# Exploring a minibinder's interface with a DUF3081 protein

The starting design is a 72-residue minibinder that lays its second helix against the target, a DUF3081 domain-containing protein from Gammaproteobacteria. All structures here are computer models, and the effects on binding are predicted from them, not measured.

Target: MEKEHKIDVKQALRVFDKATREGEKRDDGWHYRGLTCSTDFDGYTVFISDGRAQLTVFFHNKYTVDYGNPLELQEFVDLLAKIDRADS

Starting design: MEIIITKSELRRIFGRKMRKEMYDFIRENPDLLSDDDELFIIVTFRANFDRIFENFLEFLEKNGSGIKVLED

Predicted complex (target, then binder):
């Protein structure tokens, strides 16, 4: 279940904000420090991916995360935390 | 008489007004919106602001606003 992943939704949203402010806008979203970040057409959903795991955040802080194995999830979570702690 | 403003200054004024309205809406609806809803709204607004502003500029030009916007 997603709760076993311990995704910190506020952290993910802070990382998304950094990516859209400081990242490079391309056709598939903002590229920033190994992440690709985007929103859906109407802006109701936030997408964050490191190419192996993909986090989808919905309104009211619901989320799903898709990953191939536990190591990929752990590396994704660690990357979010690293970017969140970085000076911007 | 035509009112003349730079794109940068208009963006600043429009952005300030839009942010105020967003924060006022959030403050006025505490039972509807949690702290995490607030963050979602703020970051998605920022992600879409340039598109919103360009649509506003297009509206001004097409509706004969009497405002001339100088590129800077």
């Amino acid at each position: 279940m997603e709760k076993e992943h311990k995704i910190d939704v506020k952290q993910a949203l802070r990382v998304f904000d950094k990516a859209t402010r400081e990242g490079e806008k391309r056709d598939d979203g903002w590229h920033y420090r190994g992440l690709t970040c985007s929103t859906d057409f109407d802006g109701y959903t936030v997408f964050i991916s490191d190419g192996r795991a993909q986090l989808t955040v919905f309104f009211h802080n619901k989320y799903t995360v898709d990953y191939g194995n536990p190591l990929e999830l752990q590396e994704f979570v660690d990357l979010l935390a690293k970017i969140d702690r970085a000076d911007s | 008489m035509e009112i003349i403003i730079t794109k940068s200054e208009l963006r600043r004024i429009f952005g300030r007004k839009m942010r105020k309205e967003m924060y006022d809406f959030i403050r006025e609806n505490p039972d509807l919106l949690s702290d995490d809803d607030e963050l979602f709204i703020i970051v998605t607004f920022r992600a879409n602001f340039d598109r919103i502003f360009e649509n506003f500029l297009e509206f001004l030009e097409k509706n004969g606003s009497g405002i001339k916007v100088l590129e800077d």

The binder's Phe40 nestles among target residues Leu13, Tyr44, Val46, Val57, Phe58 and Phe59, and its Ile41 also meets Phe59. Binder residues Leu39, Val43 and Ala47 line up along a target helix. Around them, the binder's Asp36 and Arg46 form salt bridges with target Lys10 and Asp17, and its Asp37 hydrogen-bonds to target His60.

Each design makes substitutions in the template, meaning the best binder so far, and is compared with it.

## Design 1: leucine in place of Asp35, arginine in place of Val43

Asp35 has no steady target contact, while Val43 rests against target Leu13, Phe16 and Asp17. What follows from removing one charge and adding another?

Result: Predicted binding is greatly reduced, and no reliable pose emerges. Arginine may fit poorly in valine's largely nonpolar site, though the two substitutions are not separated.

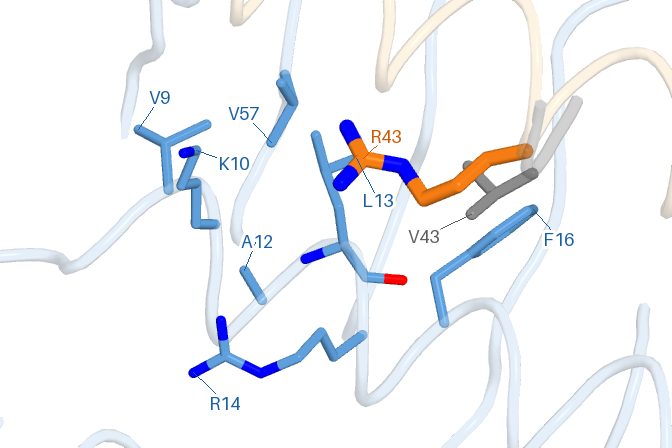
Arginine (orange) in place of Val43 (gray), overlaid on the template's pose, with target residues including Leu13 and Phe16 in blue. These views use one predicted model apiece and draw its polar contacts as dashes; the text goes by what most predictions agree on, which may be fewer bonds.

## Design 2: methionine in place of Ala47

Ala47 sits against target Phe16 and Trp30. Do these aromatic rings suit a longer nonpolar partner?

Result: The substitution is predicted to be strongly deleterious. The binder cannot be placed with confidence, suggesting that the helix lies too close here for much more than a methyl group.

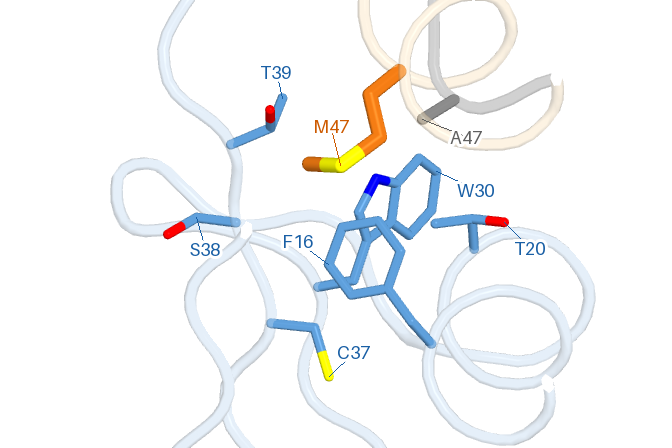
Methionine in place of Ala47, near target Phe16, Thr20 and Trp30.

## Design 3: leucine in place of Ile26, proline in place of Val43, alanine in place of Asn55

Ile26, in the first helix, and Asn55, in the second, lack steady target contacts. Val43 faces the target helix. How does changing all three play out?

Result: This is a far poorer predicted binder, with no dependable pose. Proline is the likeliest cause, since it lacks the backbone hydrogen that helical hydrogen bonding requires, but it is not tested alone.

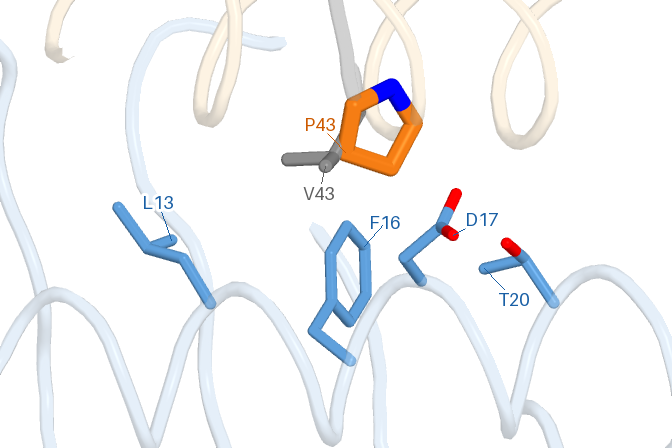
Proline in place of Val43, beside target Leu13, Phe16 and Asp17.

## Design 4: arginine in place of Val43, glutamine in place of Asn48

Val43 lies against target Leu13, Phe16 and Asp17, and Asn48 grazes target Thr39. What do longer polar side chains do here?

Result: The pair is predicted to be very harmful, leaving the binder's position unresolved. Arginine at 43, shared with design 1, is the natural suspect.

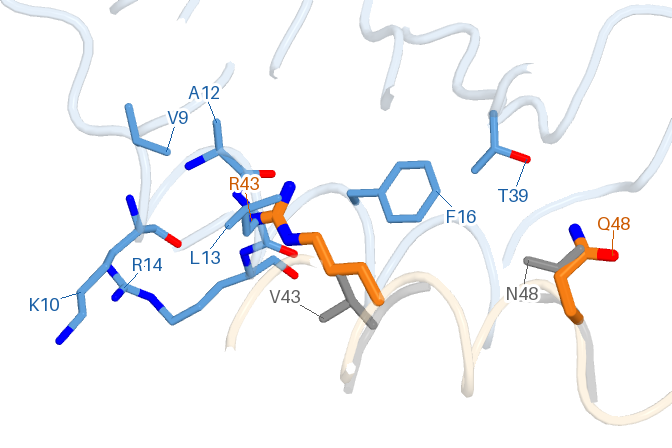
Arginine in place of Val43 and glutamine in place of Asn48, overlaid on the template's pose near target Leu13, Phe16 and Thr39.

## Design 5: isoleucine in place of Leu32, asparagine in place of Asp36, lysine in place of Ile52

Leu32, in a loop, brushes target His60. Asp36 pairs with target Lys10, and Ile52 has no steady target contact. What happens when Lys10 loses its charged partner?

Result: Predicted binding is improved, and this design becomes the template. Asn36 gives up the salt bridge but stays against Lys10, and its amide hydrogen-bonds to target Asn61. Ile32 still brushes His60, and Lys52 has no steady partner. The new hydrogen bond may help, but the credit belongs to the set.

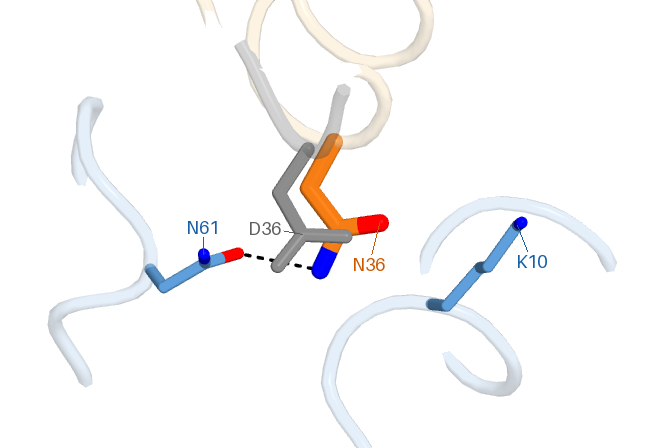
Asparagine in place of Asp36, with target Lys10 and Asn61.

## Design 6: tyrosine in place of Leu39

Leu39 leans on Lys10 and Leu13 of the target helix. Can a ring bearing a hydroxyl do the same job?

Result: On this template, tyrosine is predicted to be highly deleterious. There is no trustworthy pose, and so no contacts to explain why.

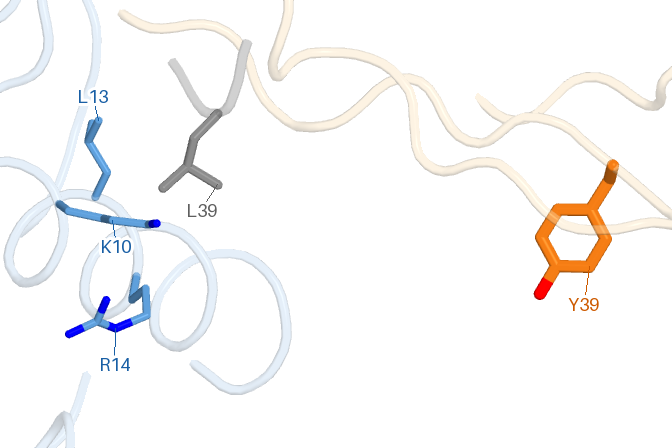
Tyrosine in place of Leu39, overlaid on the template's pose beside target Lys10, Leu13 and Arg14.

## Design 7: lysine in place of Val43

In the current template, Val43 touches target Phe16 and Asp17. Can lysine make use of the nearby acid?

Result: Predicted binding is sharply reduced, with no convincing placement. This time position 43 alone is responsible. Fitting a long, charged side chain into a snug site probably costs more than a salt bridge could repay.

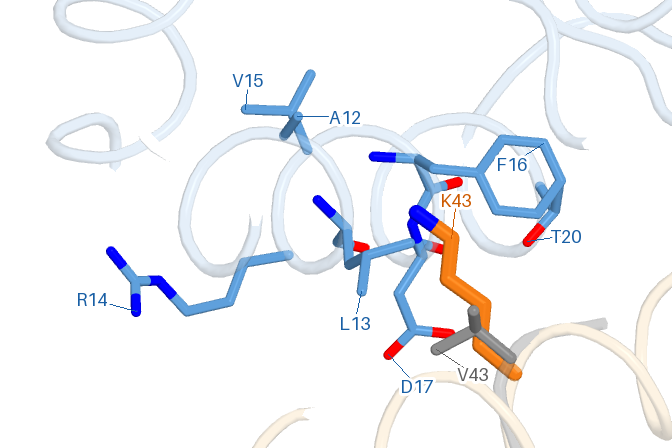
Lysine in place of Val43, overlaid on the template's pose near target Leu13, Phe16 and Asp17.

## Design 8: histidine in place of Val43, glutamine in place of Arg46, leucine in place of Asn48

Val43 meets target Phe16 and Asp17. Arg46 pairs with that same Asp17 but lies against the like-charged target Arg21, and Asn48 now hydrogen-bonds to target Thr39. How does this stretch take new chemistry?

Result: The design is a much poorer predicted binder and has no clear pose. Crowding at 43 and the loss of polar partners are both plausible causes.

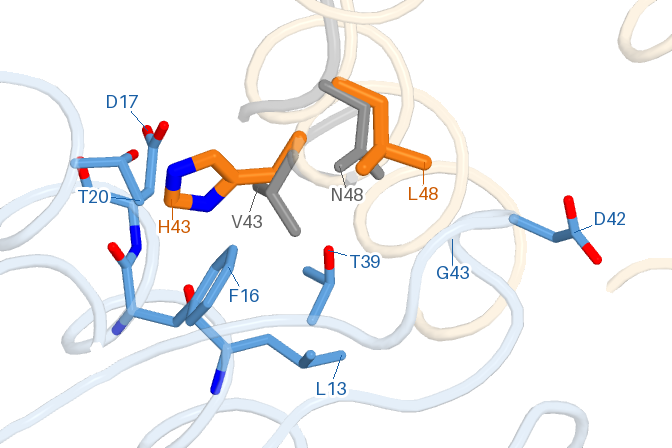
Histidine in place of Val43 and leucine in place of Asn48, overlaid on the template's pose near target Phe16, Asp17 and Thr39.

## Design 9: valine in place of Leu33, isoleucine in place of Thr44, methionine in place of Arg46

Loop residue Leu33 touches target Phe59, Thr44 skims target Thr39, Gly43 and Val46, and Arg46 bridges to target Asp17. Does a greasier surface suit the site?

Result: The combination is predicted to be severely harmful, and the pose is uncertain. Removing the salt bridge may matter, though no substitution is isolated.

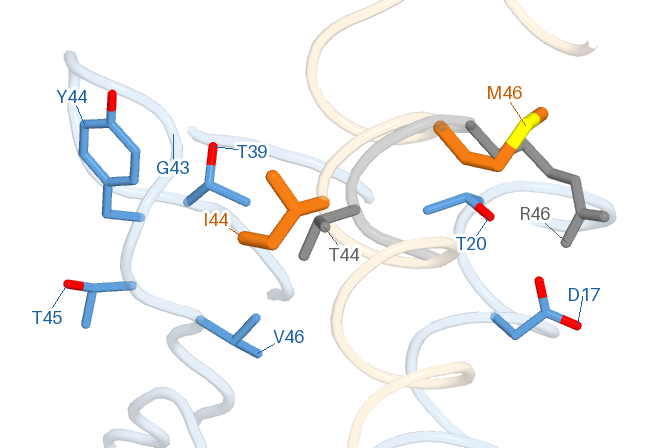
Isoleucine in place of Thr44 and methionine in place of Arg46, with target Asp17, Thr39, Gly43 and Val46.

## Design 10: isoleucine in place of Asp37, arginine in place of Val43

Asp37 touches target Phe59 and hydrogen-bonds to the side chain and backbone of target His60. Val43 adjoins target Phe16 and Asp17. What if the polar site turns nonpolar, and vice versa?

Result: Predicted binding is heavily reduced, without a credible pose. That matches the other designs with arginine at 43, and isoleucine cannot supply aspartate's hydrogen bonds.

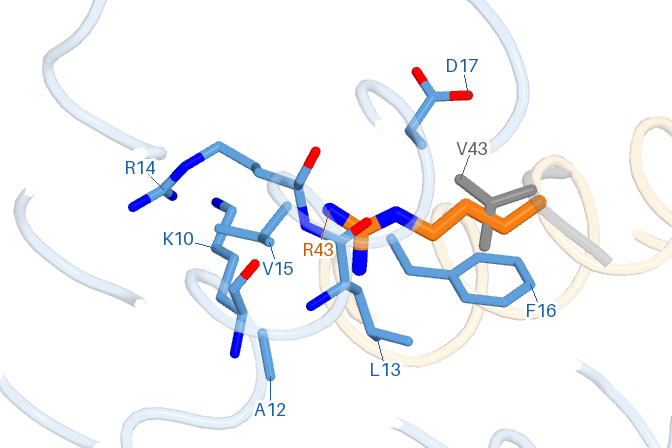
Arginine in place of Val43, overlaid on the template's pose beside target Leu13, Phe16 and Asp17.

## Design 11: alanine in place of Asp37, glutamine in place of Leu39, glutamine in place of Arg46

Asp37 holds target His60, Leu39 covers target Lys10 and Leu13, and Arg46 pairs with target Asp17. Can these uncharged replacements stand in?

Result: Together they are predicted to be very deleterious, and the binder finds no settled position. Hydrogen bonds, nonpolar packing and a salt bridge are all at stake, so the cause may be shared.

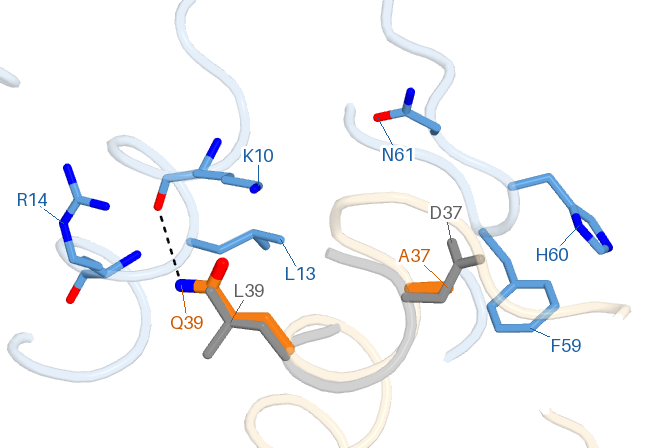
Glutamine in place of Leu39 and alanine in place of Asp37, with target Lys10, Leu13, Phe59 and His60.

## Design 12: phenylalanine in place of Leu39

Leu39 contacts target Lys10 and Leu13. How does a plain aromatic ring compare?

Result: The substitution is predicted to be about neutral, so the template keeps leucine. Phe39 retains those contacts and reaches target Arg14. A ring apparently fits, making bulk alone an unlikely explanation for design 6.

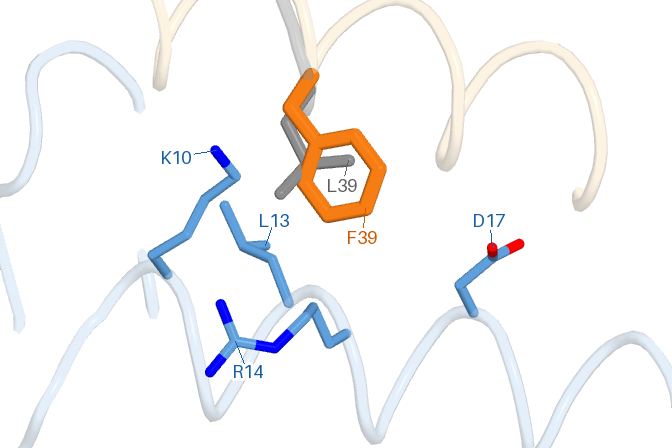
Phenylalanine in place of Leu39, with target Lys10, Leu13, Arg14 and Asp17.

## Design 13: tyrosine in place of Phe25, tyrosine in place of Leu39

Phe25, in the first helix, has no steady target contact, while Leu39 rests on target Lys10 and Leu13. What do two tyrosines do together?

Result: The pair is predicted to be beneficial, and both enter the template. Tyr39 lies against target Lys10, Leu13 and Arg14 and hydrogen-bonds to target Asp17. Binder Thr44 settles against target Phe16 and Thr39 and bonds to the backbone of target Gly43, while binder Leu33 leaves target Phe59.

Only Tyr25 distinguishes this from design 6, yet it has no steady target contact. It may adjust how the binder's helices sit so that Tyr39 fits, but the contacts do not establish this.

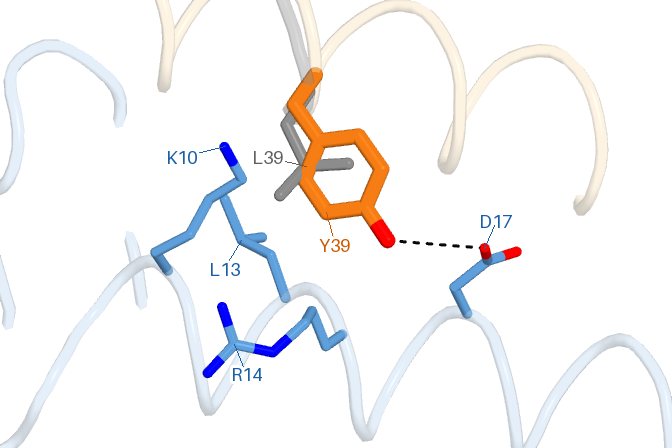
Tyrosine in place of Leu39, with target Lys10, Leu13, Arg14 and Asp17.

## Design 14: alanine in place of Asn55

Asn55 now lightly touches Phe41 in a target loop. How does a methyl group compare with an amide?

Result: This is a better predicted binder and becomes the template. Ala55 rests on Phe41, whose ring probably prefers a nonpolar neighbor. Nearby hydrogen bonds shift: binder Asn48 moves from target Thr39 to the backbone of target Asp40 and Phe41, and binder Arg51 from the backbone of Phe41 to that of Thr39. Binder Thr44 loses its packing against Thr39. The same alanine was in design 3, which makes it an unlikely culprit there.

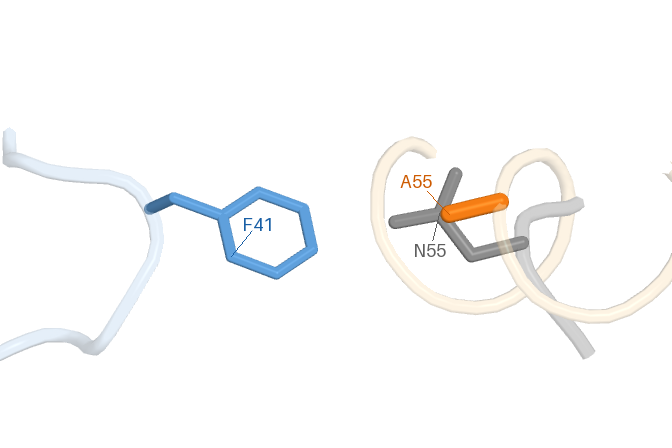
Alanine in place of Asn55, beside target Phe41.

## Design 15: tryptophan in place of Ala55

Ala55 offers target Phe41 only a small surface. Does a large ring change things?

Result: Predicted binding is essentially unchanged, and alanine stays. Trp55 also lies against Phe41, suggesting that nonpolar character matters more here than size.

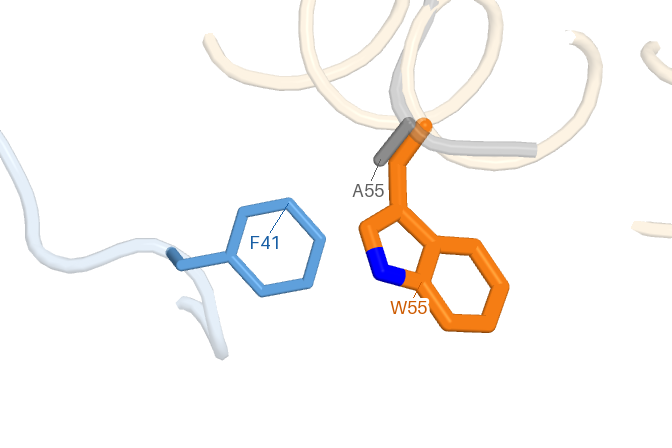
Tryptophan in place of Ala55, beside target Phe41.

## Design 16: glutamate in place of Tyr39, isoleucine in place of Thr44

Tyr39 touches target Leu13 and Arg14 and hydrogen-bonds to target Asp17. Thr44 touches target Phe16 and bonds to the backbone of target Gly43. Can an acid and a nonpolar side chain take over?

Result: The pair is predicted to be strongly harmful. Glu39 keeps only Leu13, while Ile44 meets target Thr39, Gly43 and Val46 without the hydrogen bond. Binder Asn48 loses its bonds to the target loop, and binder Ala47 loses target Thr20. Repulsion between glutamate and Asp17 may contribute, as may the loss of both hydroxyls.

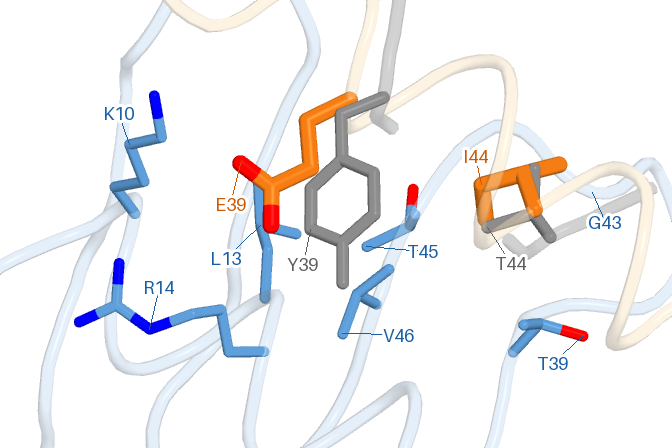
Isoleucine in place of Thr44 and glutamate in place of Tyr39, with target Leu13, Arg14, Thr39 and Gly43.

## Design 17: methionine in place of Asp37, aspartate in place of Tyr39, valine in place of Phe40

Asp37 bonds to target His60 and Tyr39 to target Asp17, while Phe40 fills the space between target Leu13 and the strands carrying Val46 and Phe59. How does the interface respond to replacing all three?

Result: Predicted binding is drastically reduced, and no firm pose remains. Valine probably underfills phenylalanine's pocket, though lost hydrogen bonds or an acid near Asp17 could also be responsible.

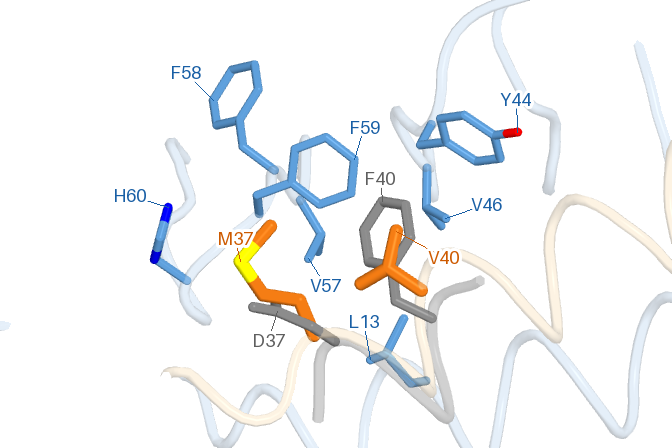
Valine in place of Phe40 and methionine in place of Asp37, with target Leu13, Val46, Phe59 and His60.

## The final design

Design 14 is the best overall, and a far better predicted binder than the start, with a confidently modelled interface. It carries Ile32, Asn36 and Lys52 from design 5, Tyr25 and Tyr39 from design 13, and its own Ala55.

Final sequence: MEIIITKSELRRIFGRKMRKEMYDYIRENPDILSDNDEYFIIVTFRANFDRKFEAFLEFLEKNGSGIKVLED

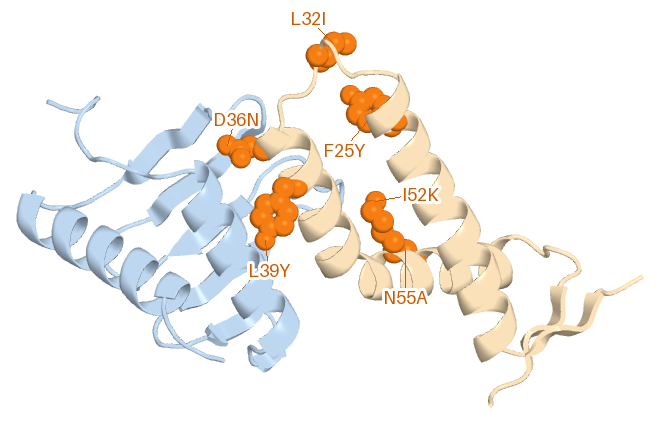
The final complex, with the target in pale blue, the binder in pale orange and side chains that differ from the start as orange spheres.

## What this target wants from a binder

The predictions favor a helix with a closely fitted nonpolar center. That means phenylalanine at binder position 40 between the target's helix and strands, isoleucine at 41 against target Phe59, and compact valine at 43 and alanine at 47 against target Phe16. Position 39 takes leucine or phenylalanine, while tyrosine, which reaches target Asp17, is favored only alongside binder Tyr25.

Around that center, the best models use polar side chains. Binder Asn36 bonds to target Asn61, Asp37 to target His60, Thr44 to target Gly43 and Arg46 to target Asp17. Farther along, binder Asn48, Arg51 and Lys52 hold the target backbone from Thr39 to Phe41, and a nonpolar residue at 55, small or large, meets the Phe41 ring.

The predictions argue against long or charged residues at 43 and added bulk at 47. They also disfavor proline at 43, acids at 39, a smaller residue at 40 and removal of the polar groups at 37, 44 and 46, although those warnings rest on designs with several substitutions at once.